# Reading the interface between an antibody Fv and a PEGA domain-containing protein

The target is a PEGA domain-containing protein from an unclassified Caudoviricetes virus.

Target sequence: MLLQILPNPGGDPETFDLTFNVTDADGAVEGASVTVDNKTCTTGSAGCCTIKGVAKGEQTVVVSKTGYNDYSSSITVSANDTVSVVLTKG

Starting Fv, numbered sequentially along each chain: VH: QVQLVQSGAEVKKPGSSVKVSCKASGGTLNDYIVSWVRQAPGQGLEWMGSIIPSLGTTNYAQKFQGRVTITADESTSTAYMELSSLRSEDTAVYYCARGYDGSMSHWGQGTLVTVSS VL: DIQMTQSPSSVSASVGDRVTITCRASQGKDIFFNWYQQKPGKAPKLLIYADTLLDSGVPSRFSGSGSGTDFTLTISSLQPEDFATYYCQQSELPLTFGQGTKVEIK

The two are predicted to dock like this:
Amino acid sequence: MLLQILPNPGGDPETFDLTFNVTDADGAVEGASVTVDNKTCTTGSAGCCTIKGVAKGEQTVVVSKTGYNDYSSSITVSANDTVSVVLTKG
Amino acid sequence: QVQLVQSGAEVKKPGSSVKVSCKASGGTLNDYIVSWVRQAPGQGLEWMGSIIPSLGTTNYAQKFQGRVTITADESTSTAYMELSSLRSEDTAVYYCARGYDGSMSHWGQGTLVTVSS
Amino acid sequence: DIQMTQSPSSVSASVGDRVTITCRASQGKDIFFNWYQQKPGKAPKLLIYADTLLDSGVPSRFSGSGSGTDFTLTISSLQPEDFATYYCQQSELPLTFGQGTKVEIK
Repeated sequence: MLLQILPNPGGDPETFDLTFNVTDADGAVEGASVTVDNKTCTTGSAGCCTIKGVAKGEQTVVVSKTGYNDYSSSITVSANDTVSVVLTKG
Repeated sequence: QVQLVQSGAEVKKPGSSVKVSCKASGGTLNDYIVSWVRQAPGQGLEWMGSIIPSLGTTNYAQKFQGRVTITADESTSTAYMELSSLRSEDTAVYYCARGYDGSMSHWGQGTLVTVSS
Repeated sequence: DIQMTQSPSSVSASVGDRVTITCRASQGKDIFFNWYQQKPGKAPKLLIYADTLLDSGVPSRFSGSGSGTDFTLTISSLQPEDFATYYCQQSELPLTFGQGTKVEIK
């Protein structure tokens, strides 16, 4: 039996763009590596970076930087969104 | 706080080579993409190539393939760009820049290279 | 290679004007646009990275927007220090710049 998936009206709502805002106790964390859905971005001077085309549904967010404890959390992706991450120094 | 400091202006003859240095002061190049961008007088910005110093991986614009060599010395936080077989149309200001993910957040002051007979 | 078409080539504007500069990539999926400001005799300065994210210290009158291959830099209320040339740049290797837009005093 052949499964046929109909096109989704209004474009491709199965993926979304996520902006990550990474901070510690002192403010924005530049140079943090964010990985979700096998895609990676690195935070700039304002502590932010963006990953495009993240698959809808449950995703694991991993954030790391030298000198910080690793961060890992699950999120549910259902829209374009901003995700806040707090790192702690190791 | 980081500053990218480039070597001084150069005057070159056609057919020769030039090597421009770019040193990070108050920071490092090791965790970044380092790019070389040139600008001819009155013209726009032209990407020449990039290096990831921690990996040694280079990428060059096709226009410069075979004439440009980009290197880095991690121990001195210095990148180099060497352009060979110089022509008059290579007269430009040459910039180094560093950044993440293809953005260039910090730029050197530029190095004027003049190619004339 | 991704070619970047930037328009207009120049704009003549007054202090307080809203200025819009557009940039189109010839191809690409999920590419990022960066924007730079350059004043005569100076190195370019990063304004916006990853389409919409302001670099540290950049005034909030600068904004980036767009999707796919069409992106826009907007200056909501032009200030005297904003008269400069602006470049877009796409972030996939090989990196490419738009040809620039000169914002001049009217």

All structures here are computed, and every statement about binding is a prediction drawn from a modeled interface, not a measurement.

## The CDR loops and light framework

The first mutant combines heavy S103D and light F32L. Heavy Ser103 has no lasting target contact, while light Phe32 rests against target Thr50 and Lys52. Predicted binding is improved, and both replacements enter the baseline. Light Leu32 keeps the same partners, heavy Asp103 finds none, and heavy Asp101 gains contact with target Cys41. A smaller hydrophobic side chain may fit better at light 32, though its effect is not isolated.

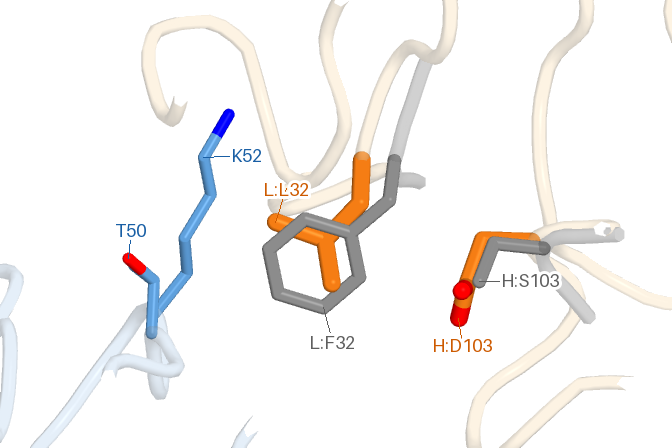
Light F32L and heavy S103D with target Thr50 and Lys52; old side chains are gray, new ones orange and target residues blue. Each close-up shows one of several predicted models, with close polar atoms joined by dashes; the text counts only contacts that most of the models share.

Next come heavy D101S and light Y49I. Heavy Asp101 touches target Cys41 and hydrogen-bonds to the Thr42 backbone. Light Tyr49, a framework residue, lies against target Gly44 and Cys48 and bonds to the latter's backbone. The mutant comes out far behind in the prediction, with no reliable binding orientation. Serine has less reach than aspartate and isoleucine has no hydroxyl, so both bonds may be lost.

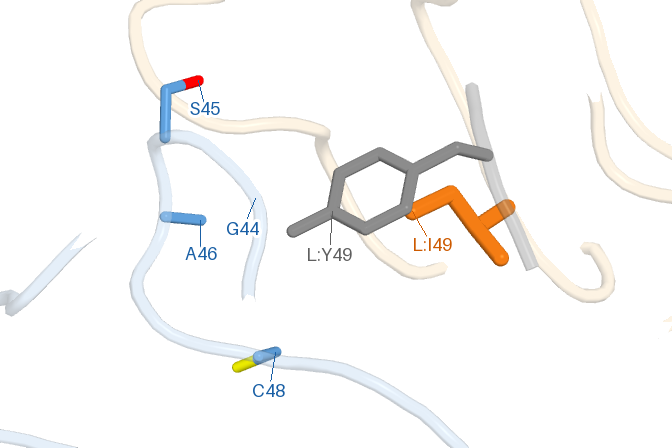
Light Y49I near target Gly44, Ser45, Ala46 and Cys48.

Light Y49D changes that tyrosine again, alongside light S56R, where serine touches target Ser45 and bonds to it through its own backbone. Predicted binding is sharply reduced, and the model cannot place the Fv with confidence. Aspartate lacks the flat ring that covers target Gly44, and arginine may crowd the Ser45 loop.

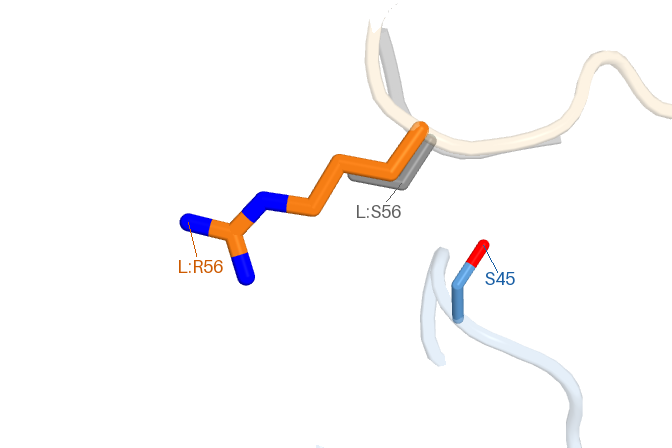
Light S56R, overlaid on the baseline pose, beside target Ser45.

Light D30Y is paired with light L53M. Light Asp30 leans on target Lys52 but sits near the like-charged target Asp17; light Leu53 covers target Cys48 and Cys49. This mutant comes out behind in the prediction and is dropped. Light Tyr30 reaches target Lys52 and Gly53, while light Met53 keeps target Cys48 but trades Cys49 for Thr19. Light Tyr49 gains a bond to the target Ala46 backbone and stops packing against Cys48. Poorer coverage of the cysteines may outweigh any relief from charge repulsion.

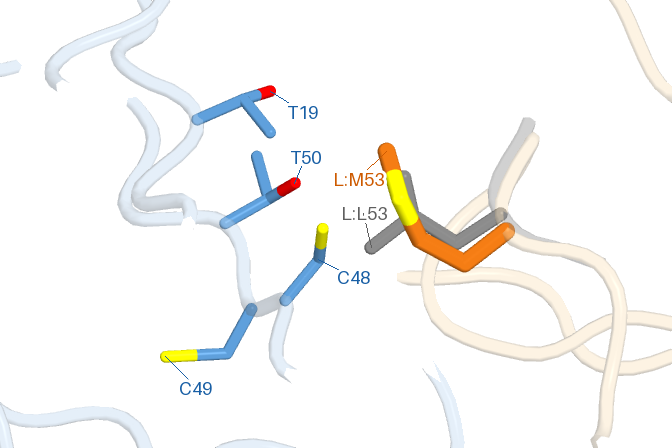
Light L53M with target Thr19, Cys48, Cys49 and Thr50.

Heavy Y100L and light S56P follow. Heavy Tyr100 contacts target Glu30, Gly31 and Thr42, hydrogen-bonding to Glu30, and light Ser56 holds target Ser45. The pair is predicted to destabilize the complex severely, leaving its geometry uncertain. Leucine offers neither ring nor hydroxyl, while proline constrains the backbone and removes its amide hydrogen, so either could be responsible.

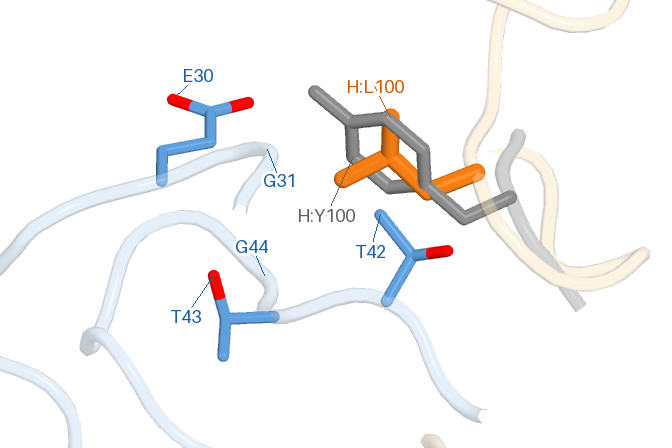
Heavy Y100L near target Glu30, Gly31 and Thr42.

## Around target Lys52 and the neighboring contacts

Light D30E lengthens the acid between target Asp17 and Lys52, and light S56P again alters the contact with target Ser45. Predicted binding is greatly reduced, and no dependable pose emerges. Glutamate preserves the potential repulsion, but proline appears in two heavy losses and may be enough to explain both.

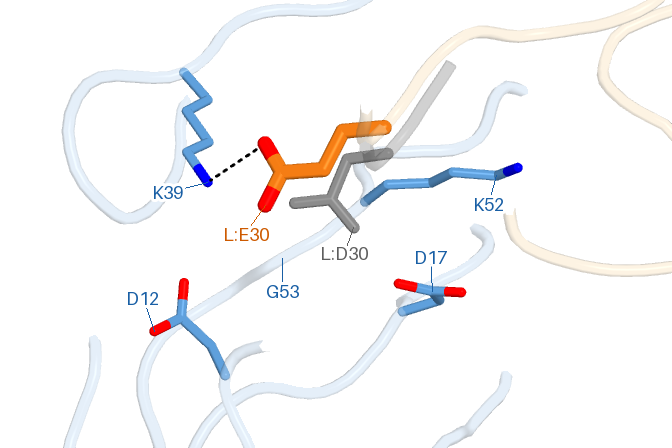
Light D30E among target residues including Asp17, Lys52 and Gly53.

The next mutant joins light D30Q, beside target Lys52, with light D51E, whose original aspartate forms a salt bridge with that lysine. It falls far behind in the prediction, without a well-defined complex. Glutamate keeps the charge, but its extra length may misalign the bridge; glutamine also removes a negative charge near the lysine.

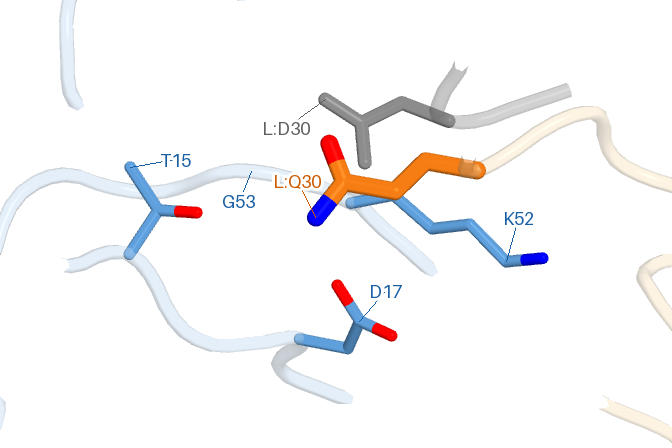
Light D30Q, overlaid on the baseline pose, near target Asp17, Lys52 and Gly53.

Heavy D101N changes the side chain bonded to the target Thr42 backbone, while light I31V changes a residue whose own backbone bonds to target Lys52. Predicted binding is much reduced, and the docking becomes uncertain. Asparagine is a weaker hydrogen-bond acceptor than aspartate, and valine might shift the loop, but the contacts do not settle the cause.

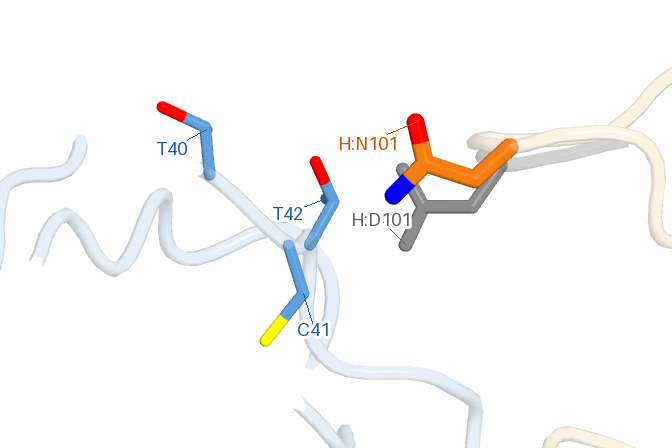
Heavy D101N, overlaid on the baseline pose, by target Thr40, Cys41 and Thr42.

Light D30L alters the contact with target Lys52, and light Y49W the ring over target Gly44 and Cys48. Together they are predicted to destabilize the complex strongly, and no trustworthy arrangement is found. Tryptophan is aromatic too, but it is bulkier and cannot put a hydrogen-bond donor where tyrosine does.

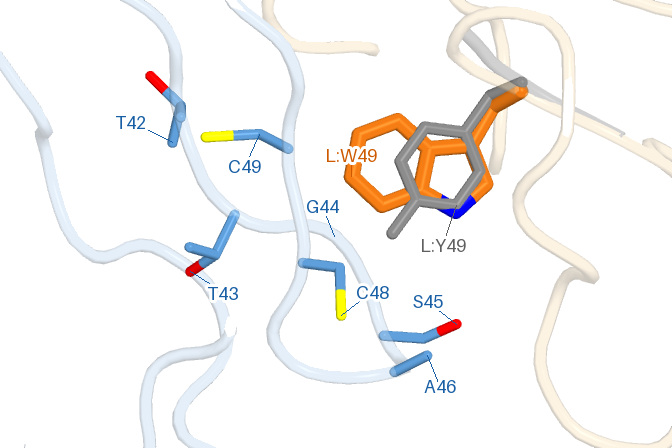
Light Y49W, overlaid on the baseline pose, near target Gly44, Ser45 and Cys48.

Two aspartates change in light D51N and light D55V: the first pairs with target Lys52, and the second hydrogen-bonds to target Ser45. The prediction puts this mutant far behind, with its placement unresolved. Asparagine cannot form a salt bridge and valine's side chain cannot hydrogen-bond, which probably weakens two separate anchors.

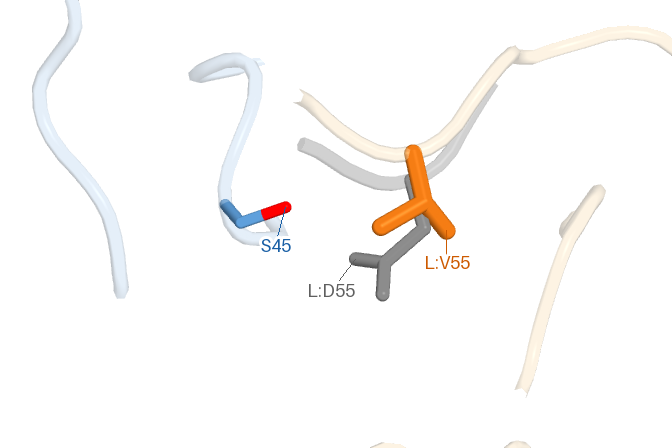
Light D55V, overlaid on the baseline pose, beside target Ser45.

Light I31V and light L32V shorten adjacent CDR-L1 residues. Light Ile31 bonds to target Lys52 through its backbone, and light Leu32 nestles against target Thr50 and Lys52. Predicted binding drops steeply, and the model finds no convincing fit. Valine may be too short at light 32, or the paired replacements may reshape the loop.

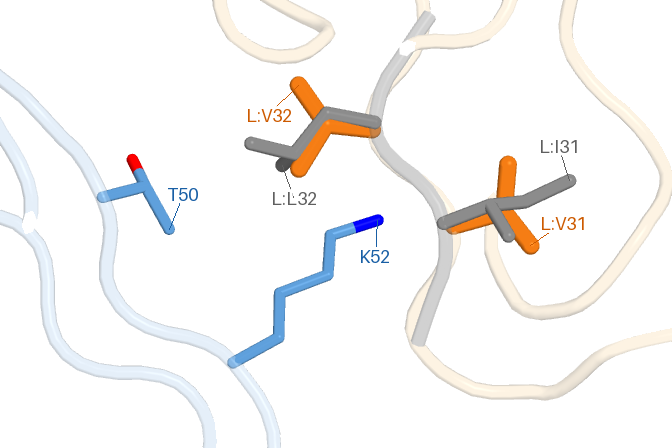
Light I31V and L32V with target Thr50 and Lys52.

Light L32F restores the original ring against target Thr50 and Lys52, together with light E92D, at a position without steady target contact. Predicted binding is reduced, so the baseline stays. Light Phe32 touches the same partners, light Asp92 touches none, and light Asp30 is no longer close to target Asp17. This agrees with the first mutant in suggesting a preference for leucine, although E92D could contribute.

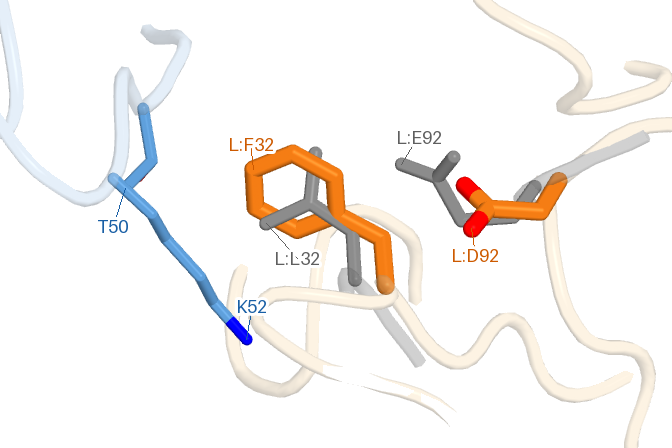
Light L32F and E92D with target Thr50 and Lys52.

## The heavy-chain loops and light CDR-L2

Heavy L55R adds a positive charge to CDR-H2, and heavy D103S restores the starting serine. Neither outgoing residue contacts the target consistently. The mutant comes out ahead in the prediction and becomes the baseline. The new residues make no steady contacts either, and heavy Tyr100 stops packing against target Glu30, so contacts do not explain the gain. Both replacements make the Fv more positive, which might suit this acidic target.

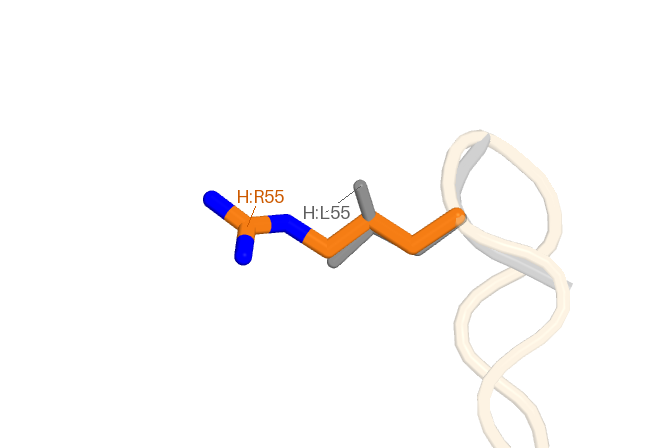
Heavy L55R, with no target residue close enough to be drawn.

Light L53T and light D55Y replace the leucine over target Cys48 and Cys49 and the aspartate bonded to target Ser45. Predicted binding is markedly reduced, with no secure pose. Threonine offers the cysteines less hydrophobic surface, and tyrosine may be too long to reproduce the bond.

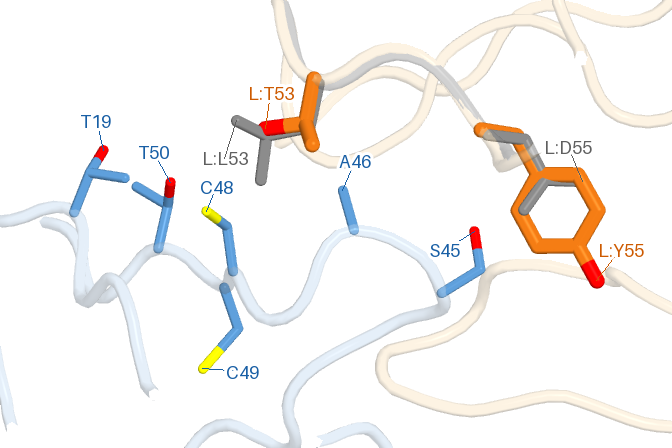
Light L53T and D55Y, overlaid on the baseline pose, near target Ser45, Cys48 and Cys49.

Light Y49F and light L53F both act at target Cys48. Light Tyr49 bonds to the backbones of target Gly44 and Cys48 in this baseline, while light Leu53 covers both Cys48 and Cys49. This combination is predicted to destabilize the complex greatly, and its orientation is unreliable. The missing hydroxyl is a plausible cause, as is crowding by the second ring.

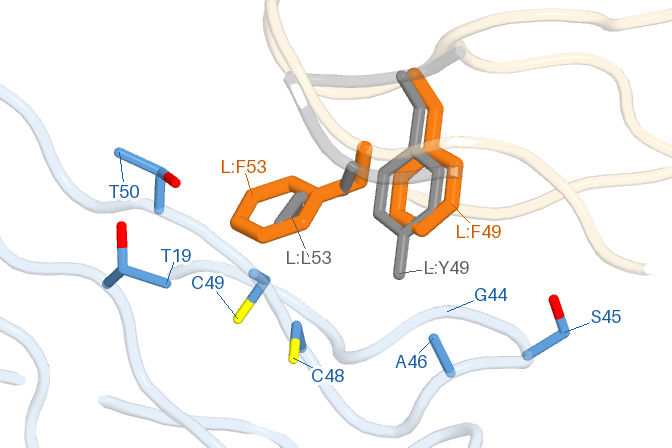
Light Y49F and L53F near target Gly44, Cys48 and Cys49.

Light D30S shrinks the residue against target Lys52, and light L53M revisits the contact with target Cys48 and Cys49. The mutant lands far behind in the prediction, without a credible docking. Methionine retained a pose when paired with light Tyr30, so serine may offer the lysine too little contact, though the baseline also differs.

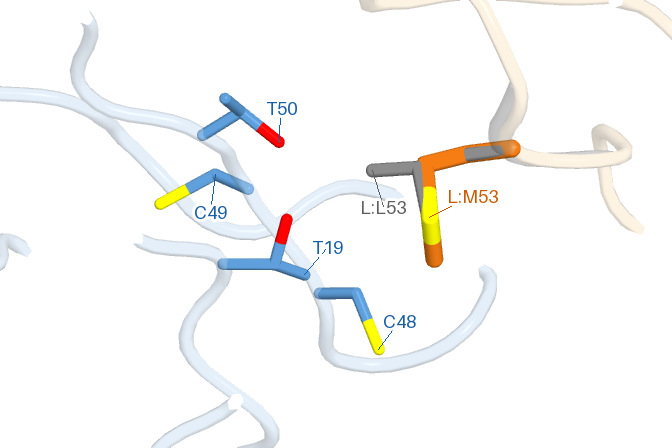
Light L53M, overlaid on the baseline pose, with target Thr19, Cys48 and Cys49.

Heavy D101P and light Y49W replace the residues bonded to the target backbone at Thr42 and at Gly44 and Cys48, respectively. Predicted binding is drastically reduced, and the complex is poorly defined. Proline cannot supply aspartate's bond and may bend CDR-H3, while tryptophan may again fit badly.

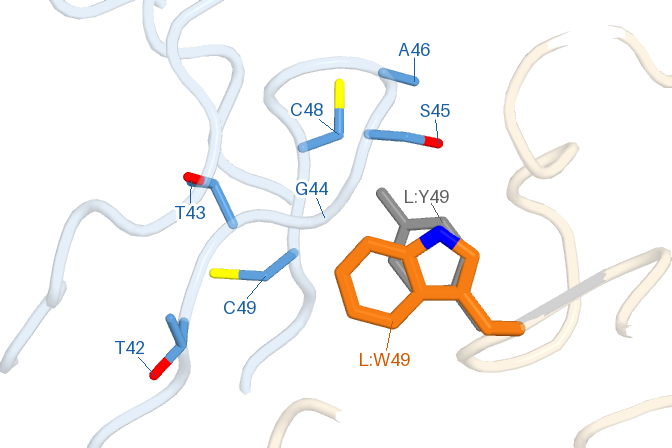
Light Y49W, overlaid on the baseline pose, near target Gly44, Ala46 and Cys48.

## The complex as a whole

The best design carries light F32L and heavy L55R, with heavy 103 back at serine. Its predicted binding is much improved over the start, although confidence in the modeled interface is only moderate.

Final Fv: VH: QVQLVQSGAEVKKPGSSVKVSCKASGGTLNDYIVSWVRQAPGQGLEWMGSIIPSRGTTNYAQKFQGRVTITADESTSTAYMELSSLRSEDTAVYYCARGYDGSMSHWGQGTLVTVSS VL: DIQMTQSPSSVSASVGDRVTITCRASQGKDILFNWYQQKPGKAPKLLIYADTLLDSGVPSRFSGSGSGTDFTLTISSLQPEDFATYYCQQSELPLTFGQGTKVEIK

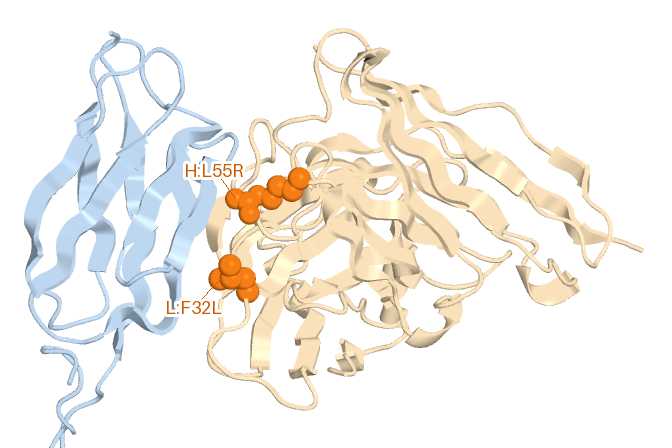
The final complex, with the target pale blue, the binder pale orange and side chains that differ from the start as orange spheres.

The predictions favor keeping the polar anchors: light Tyr49 for the backbone of target Gly44 and Cys48, light Asp51 for target Lys52, light Asp55 and Ser56 for target Ser45, and heavy Asp101 for the target Thr42 backbone. They favor medium-sized hydrophobic side chains between these anchors, with light Leu32 against target Thr50 and Lys52 and light Leu53 over the cysteines. Heavy Tyr100 supplies a ring against target Gly31 and Thr42, and light Ile31 supplies a backbone bond to target Lys52. Light Asp30 also remains preferred, despite the nearby target Asp17.

Because replacements came in pairs, these individual preferences are inferences. Taken together, the predictions argue against proline at contact sites and against changing an anchor's length or charge, even conservatively. They leave more room at heavy 55 and 103, outside the direct contacts, where a more positive charge may help.